The binder covers a patch of strands and connecting loops on a flavin reductase family protein from an unclassified Streptomyces. The patch includes a proline-arginine-histidine-glycine stretch, a run of small residues and a tyrosine. Every structure and binding outcome here is a computed prediction, not a measurement.

Target: MSAHLPTAVAERRGVSRDDFREVMTRFPACVTVVTAYDEDGPAGCTATAVVSLTDRPPSMAVSLNSGSGTLRRIVAAGTFAVNVLPAHLGHLVEQFATAGAAHRFDGVDFGPRHGAPVLAEAVASVVCDVTHTVPLLDHTLLVGAVVSAGATDDGEPLVLYRRAGHRLGGHRLAE

Starting 64-residue minibinder: MEVTLEEALEVVKKALEKGYDVFVSKNMSKVDVDIYHPKRYAKPLYIFELERKGDKIVVRQLVG

A model of the two together, with the target as the first chain:
């Protein structure tokens, strides 16, 4: 049986963009910066739409606006990194979202790893070779096979929840 | 491909003599050594992965 969206159901209106955005604030999100090198140097943008796609083979998926300059540079480079931001670098969320391309890496400690820029203070990072680019609506789903991975033992990630940055703290629910 | 530590160090030495850029990074329990032409960081020339296994350092050449 193939899955079909029912077309016999009356046309359903989606939620408003404002209501959707409000509800999305209740989805806790790890904040990342997605980075790539090209001949002009490093590129990067803030991303929260990031997922472990599969481990057969280890792969990441990232959703980026199709008009993103960073996306264009990633596709041309063929390799990108996903960098989990630490809680104490919360100012980088806005810097990698809105600063001009030439200024996004100002004051940022980073270097190449497997052909992509990796932030020195990232809590975790993966370097991916692009395997798929799938245009969907006004976004593109970027898929990459993981060729390098690292994490810190003591890193404290930045978590977005209800429009504010949070630390996880030291309380674990179980041993 | 596994290589000897001496072979990897000789590549690093020659790279430094030619003015290539060498980067060392942590990768969990491993260390990566990446070698690039200056400022051409999208295209690594060599990548070595070093891991302590018991009394030995095992080196894998991933690129080059």
């Amino acid at each position: 049986m193939s899955a079909h969206l029912p077309t016999a159901v009356a046309e359903r209106r989606g939620v408003s963009r404002d209501d959707f955005r409000e509800v999305m604030t209740r989805f806790p999100a790890c904040v990342t910066v997605v980075t790539a090198y090209d001949e002009d140097g490093p590129a990067g943008c803030t991303a929260t739409a990031v997922v472990s796609l599969t481990d057969r083979p280890p792969s990441m998926a990232v959703s980026l606006n199709s008009g993103s300059g960073t996306l264009r540079r990633i596709v041309a480079a063929g390799t990108f990194a996903v960098n989990v931001l630490p809680a104490h670098l919360g100012h980088l969320v806005e810097q990698f979202a809105t600063a001009g391309a030439a200024h996004r890496f100002d004051g940022v400690d980073f270097g190449p790893r497997h052909g992509a820029p990796v932030l020195a203070e990232a809590v975790a990072s993966v370097v991916c070779d692009v395997t798929h680019t799938v245009p969907l609506l006004d976004h593109t789903l970027l898929v990459g096979a993981v060729v390098s991975a690292g994490a810190t033992d003591d890193g404290e990630p930045l978590v977005l929840y209800r429009r504010a940055g949070h630390r996880l703290g030291g309380h674990r629910l179980a041993e | 491909m596994e290589v000897t530590l001496e072979e990897a160090l000789e590549v690093v030495k020659k790279a430094l003599e030619k003015g290539y850029d060498v980067f060392v990074s942590k990768n969990m329990s491993k260390v990566d050594v990446d070698i690039y032409h200056p400022k051409r960081y999208a295209k690594p020339l060599y990548i070595f992965e070093l891991e302590r296994k018991g009394d030995k350092i095992v080196v894998r050449q991933l690129v080059g």

Each round edits the incumbent, the best binder so far.

## Round 1: F23E/A42S

Q: The binder's F23, on its first strand, rests against target P112, and its loop residue A42 against target Y37. Can I order F23E/A42S without worrying about losing binding?

A: No, predicted binding drops, and the incumbent stays. Both new side chains keep the same partners. Glutamate may suit the nonpolar proline ring less than phenylalanine does, but the paired edits cannot be separated.

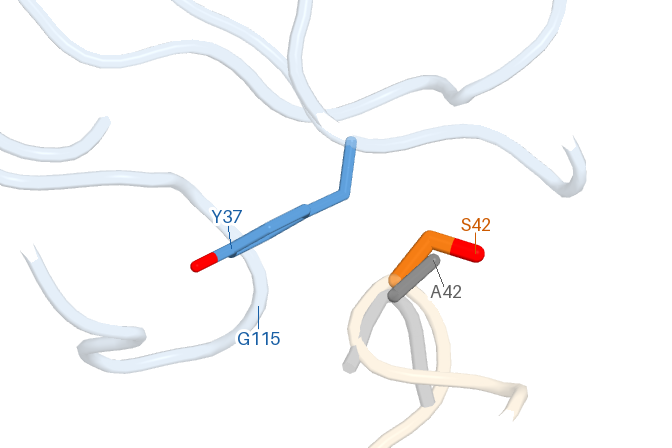
A42S near target Y37 and G115, with the old side chain gray, the new one orange and target residues blue. Each close-up shows one of several predicted models, with close polar atoms joined by dashes; the text goes by what most predictions agree on, which may be fewer bonds.

## Round 2: S25N/D34E

Q: On the binder's first two strands, S25 grazes target R113 and D34 hydrogen-bonds to the target's H114 backbone. Would S25N/D34E outcompete the incumbent?

A: Yes, it is predicted to, and both edits carry forward. N25 bonds to the target's P112 backbone and lies against R113. E34 keeps the backbone bond and adds contact with R113 and H114. Longer polar side chains probably reach this stretch better, though either edit could supply the gain.

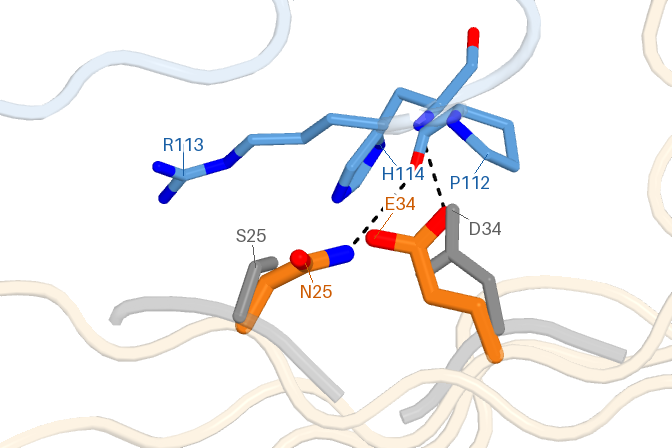
S25N/D34E with target P112, R113 and H114.

## Round 3: E49Q

Q: E49, on the binder's third strand, has no lasting target contact. Does E49Q retain less affinity than the incumbent?

A: No, modelled affinity is about the same, and the edit is dropped. Q49 also stays clear of the target, so the lost charge probably matters little.

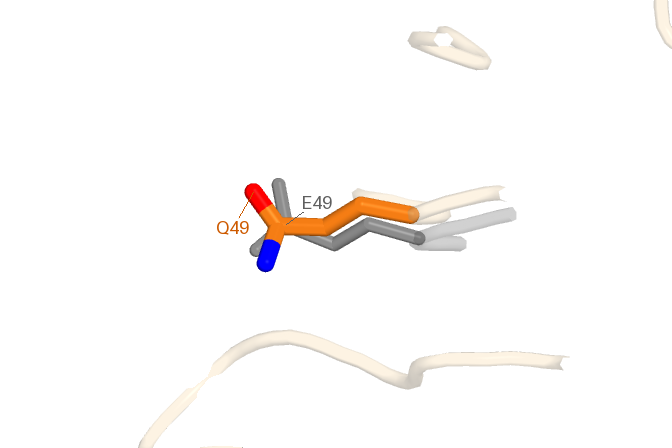
E49Q, with no target residue near enough to draw.

## Round 4: E34L/P44R

Q: Binder E34 contacts target R113 and H114, while loop residue P44 brushes target G115. Is this a worse binder after E34L/P44R?

A: Yes, it is predicted to bind far worse and is discarded. The variant has no reliable placement on the target. Leucine cannot make glutamate's hydrogen bond, and losing proline may loosen the loop; either could be responsible.

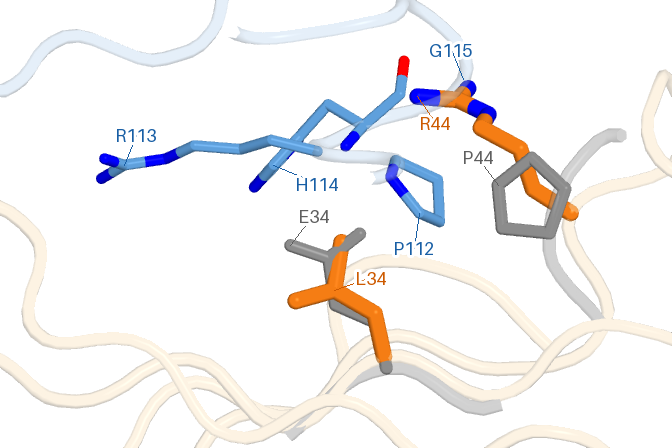
E34L/P44R laid onto the incumbent's pose, with target P112, R113, H114 and G115.

## Round 5: N27M/A42S

Q: Binder loop residue N27 bonds to the target's A149 backbone, and A42 touches target Y37. Can I order N27M/A42S without sacrificing binding?

A: Yes, binding is expected to hold steady, so the incumbent remains. M27 trades the bond for contact with target R113, S42 stays on Y37, and binder M28 picks up target A151. These changes may cancel. Serine's apparent tolerance here also casts suspicion on F23E in round 1.

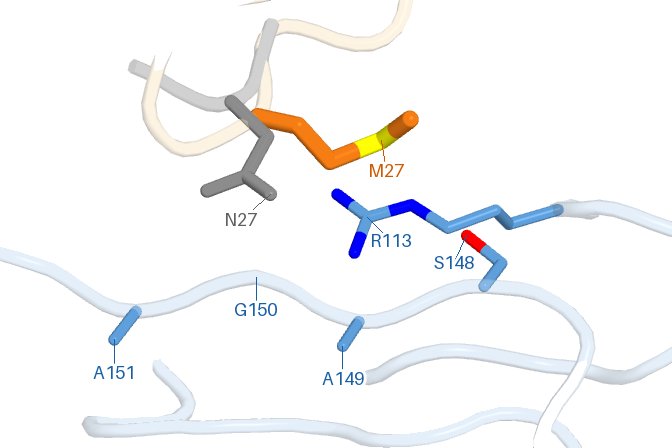
N27M with target R113 and S148 to A151.

## Round 6: E34A

Q: Binder E34 lies against target R113 and H114 and bonds to the H114 backbone. Would E34A outcompete the incumbent?

A: No, it is predicted to lose by a wide margin and is rejected. No credible bound arrangement emerges. This lone edit shows that the modelled interface depends on E34, probably because its carboxylate accepts a backbone hydrogen bond beside a positively charged arginine.

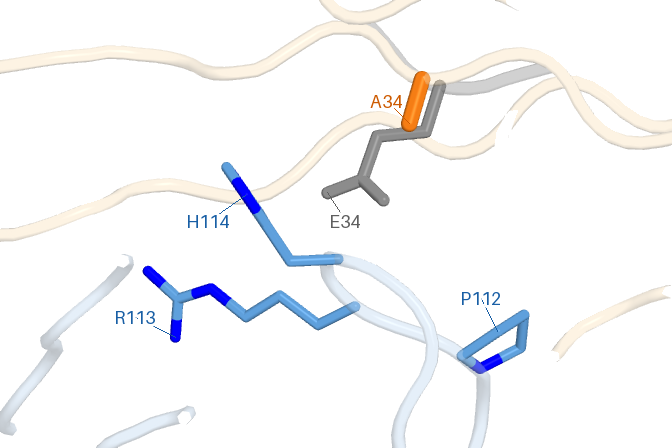
E34A with target P112, R113 and H114.

## Round 7: N27E

Q: The incumbent's N27 still bonds to the target's A149 backbone. Does N27E retain less affinity?

A: No, its computed affinity is higher, and it becomes the incumbent. E27 touches and hydrogen-bonds to target S148, while binder M28 gains contact with target A151. Glutamate probably combines reach with a good hydrogen-bond acceptor, which methionine lacks.

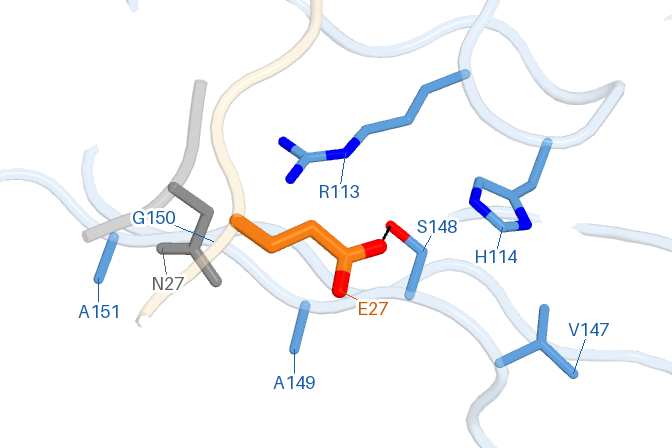
N27E with target R113, H114 and V147 to A151.

## Round 8: E34N/I47V

Q: Binder E34 engages target R113 and H114, and I47, on the third strand, also leans on H114. Is this a worse binder after E34N/I47V?

A: Yes, far worse in the prediction, so neither edit is kept. N34 preserves the H114 backbone bond but loses the packing, and V47 scarcely reaches H114. Binder M28 gains a backbone bond to target A149, while binder N25 loses its bond to target P112. Shorter side chains and the missing charge may both contribute.

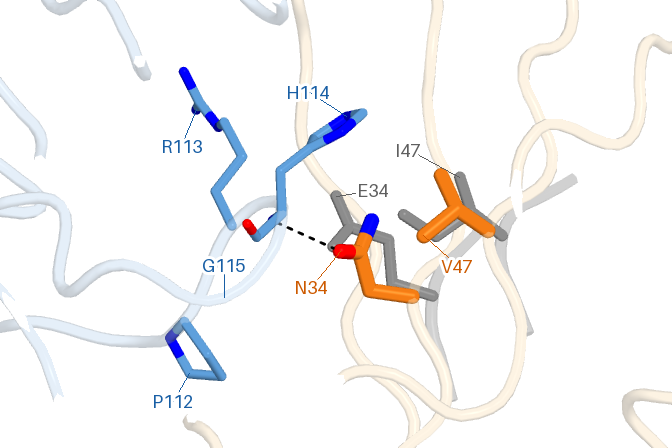
E34N/I47V with target P112, R113, H114 and G115.

## Round 9: K26R/Y36L

Q: K26, on the binder's first strand, has a backbone hydrogen bond with target R113. Y36, on the second, covers target P112 and bonds to the H114 and G115 backbone. Can I safely order K26R/Y36L?

A: No, predicted binding falls sharply, and the incumbent stands. R26 only skims R113, and L36 keeps the proline contact but neither bond. Losing tyrosine's hydroxyl is a plausible cause, although K26R may share the blame.

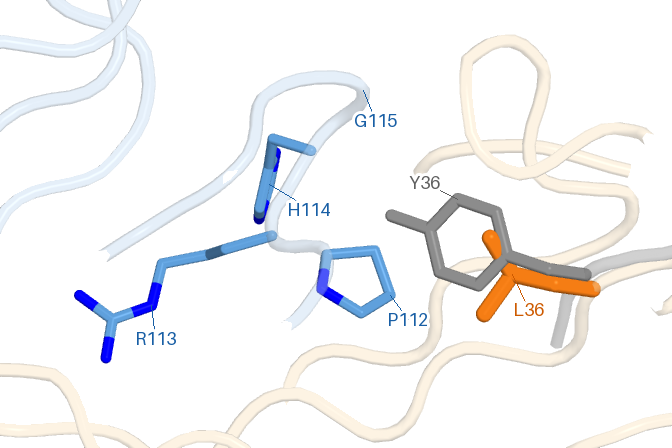
Y36L with target P112, R113, H114 and G115.

## Round 10: D32S/A42N

Q: D32, on the binder's second strand, hydrogen-bonds to target H114, and A42 touches target Y37. Would D32S/A42N outcompete the incumbent?

A: Yes, it is expected to, and both edits carry forward. S32 gives up the bond and just grazes target R113, while N42 spans target Y37 and D38. Binder M28 gains packing and a backbone-to-backbone bond with target A149. The binder's K26 loses its bond and E27 its S148 packing, but E27 now bonds to both H114 and S148. Removing D32 may make room for it at the histidine, though neither edit is tested alone.

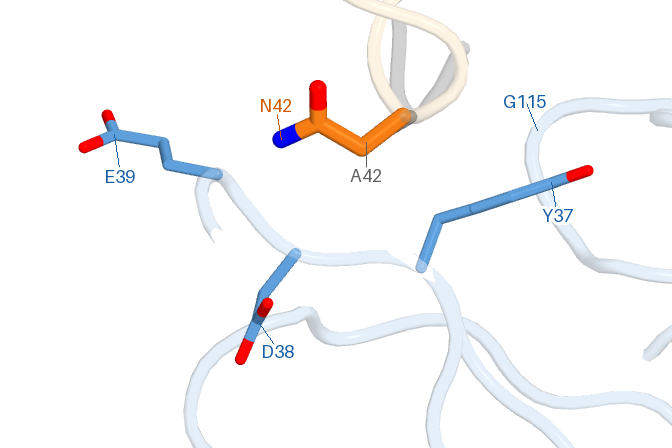
A42N with target Y37, D38, E39 and G115.

## Round 11: E27V

Q: Binder E27 hydrogen-bonds to target H114 and S148. Does E27V retain less affinity than the incumbent?

A: Yes, it is predicted to retain less and is set aside. V27 touches target R113 but cannot make those bonds. Binder M28 also loses target A149, and binder N42 loses target D38, suggesting that glutamate helps seat the wider interface.

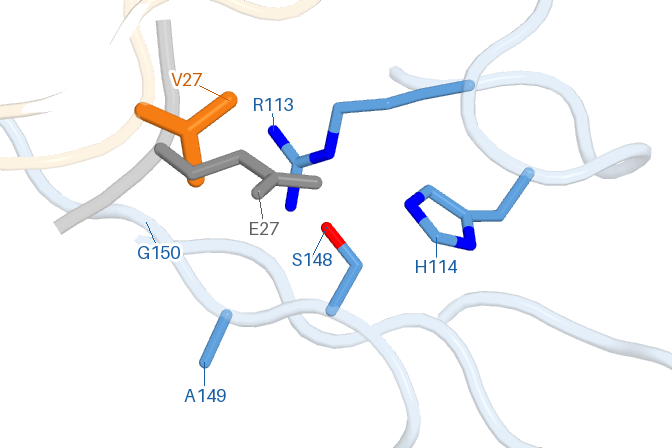
E27V with target R113, H114 and S148 to G150.

## Round 12: N25Y/L62V

Q: Binder N25 bonds to the target's P112 backbone and touches R113, while L62, on the fourth strand, brushes target H114. Is this a worse binder after N25Y/L62V?

A: Yes, modelled binding is much worse, and the incumbent holds. Y25 keeps both interactions and adds packing on P112, while V62 loses touch. Elsewhere, binder E27 loses its H114 bond and binder M28 loses target A149. The bulky ring may displace the neighbouring loop, but L62V could contribute.

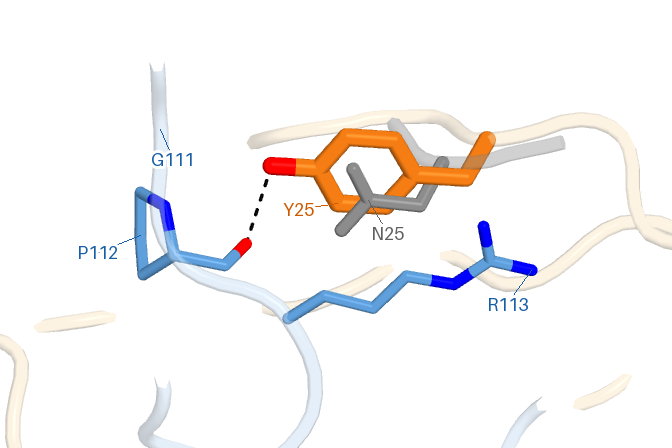
N25Y with target G111, P112 and R113.

## Round 13: E34K/L62G

Q: Binder E34 sits against target R113 and H114, with L62 at the edge of H114. Can I order E34K/L62G and keep binding?

A: No, a large loss is predicted, and both edits are dropped. The bound position becomes uncertain. Lysine puts a positive charge beside the target's arginine and cannot accept a hydrogen bond, while glycine may destabilize the binder's strand.

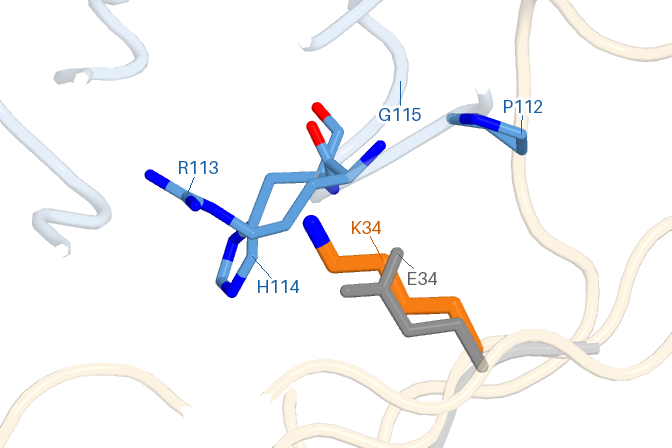
E34K laid onto the incumbent's pose, with target P112, R113, H114 and G115.

## Round 14: E27N/N42A

Q: Binder E27 bonds to target H114 and S148, and N42 touches target Y37 and D38. Would E27N/N42A outcompete the incumbent?

A: No, it is expected to lose heavily and is not kept. N27 bonds to target R113 instead, and A42 reaches only Y37. Binder N25 loses its bond to target P112, and binder M28 loses target A149. Both starting residues return without D32, so the lack of an acidic partner for H114 at either 27 or 32 may matter.

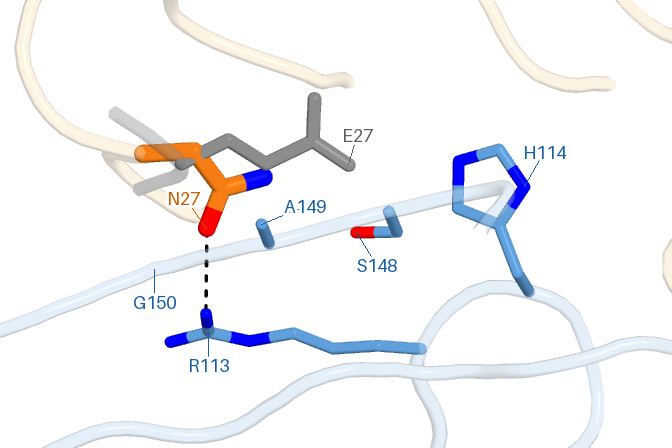
E27N with target R113, H114 and S148 to G150.

## Round 15: E27D/Y41E

Q: Binder E27 links target H114 and S148, and loop residue Y41 rests on target Y37 and P112. Does E27D/Y41E retain less affinity?

A: Yes, far less by prediction, so the incumbent stays. No dependable complex is modelled. Aspartate may be too short to link both partners, and glutamate lacks tyrosine's broad ring; their effects cannot be told apart.

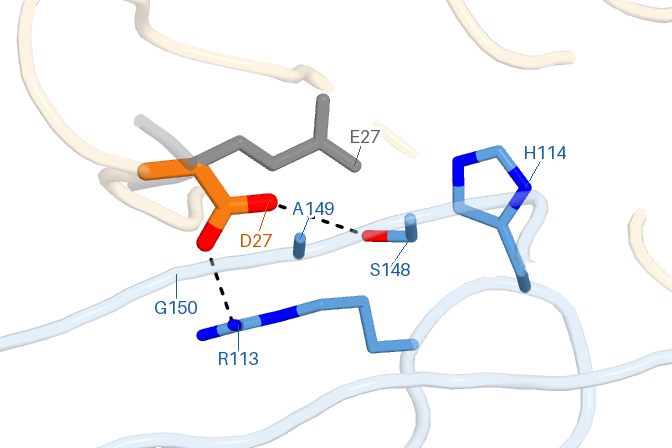
E27D with target R113, H114 and S148 to G150.

## Round 16: K53V

Q: K53, on the binder's third strand, makes no persistent target contact. Is this a worse binder after K53V?

A: No, predicted binding is about the same, and the edit is not adopted. V53 also sits off the interface, which probably explains the tie.

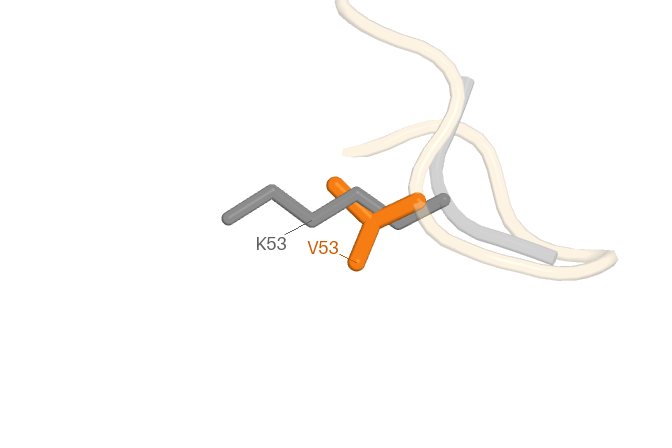
K53V, with no target residue near enough to draw.

## What the target wants

The overall best comes from round 10 and carries S25N/N27E/D32S/D34E/A42N. It is predicted to bind far better than the start, with a confidently modelled interface.

Final binder: MEVTLEEALEVVKKALEKGYDVFVNKEMSKVSVEIYHPKRYNKPLYIFELERKGDKIVVRQLVG

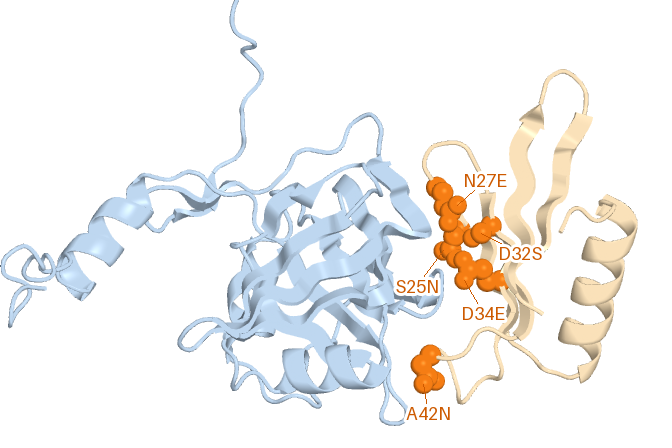
The final complex, with the target pale blue, the binder pale orange and side chains differing from the start as orange spheres.

The predictions favor polar side chains that reach the target's P112 to G115 stretch, flanked by nonpolar packing. Single edits best support two binder glutamates: E34 against target R113 and the H114 backbone, and E27 linking target H114 and S148.

Evidence from paired edits favors aromatic F23, Y36 and Y41 around target P112, with Y36 also bonding to the backbone. It supports a compact amide at binder position 25, isoleucine at 47 against target H114, and S32 together with N42. Binder M28 covers target A149 to A151 but is never varied.

The predictions argue against removing the acid at 34, placing valine at 27, and edit pairs that replace those aromatics or put a bulky ring at 25. The edits at 49 and 53, away from the interface, offer no predicted gain.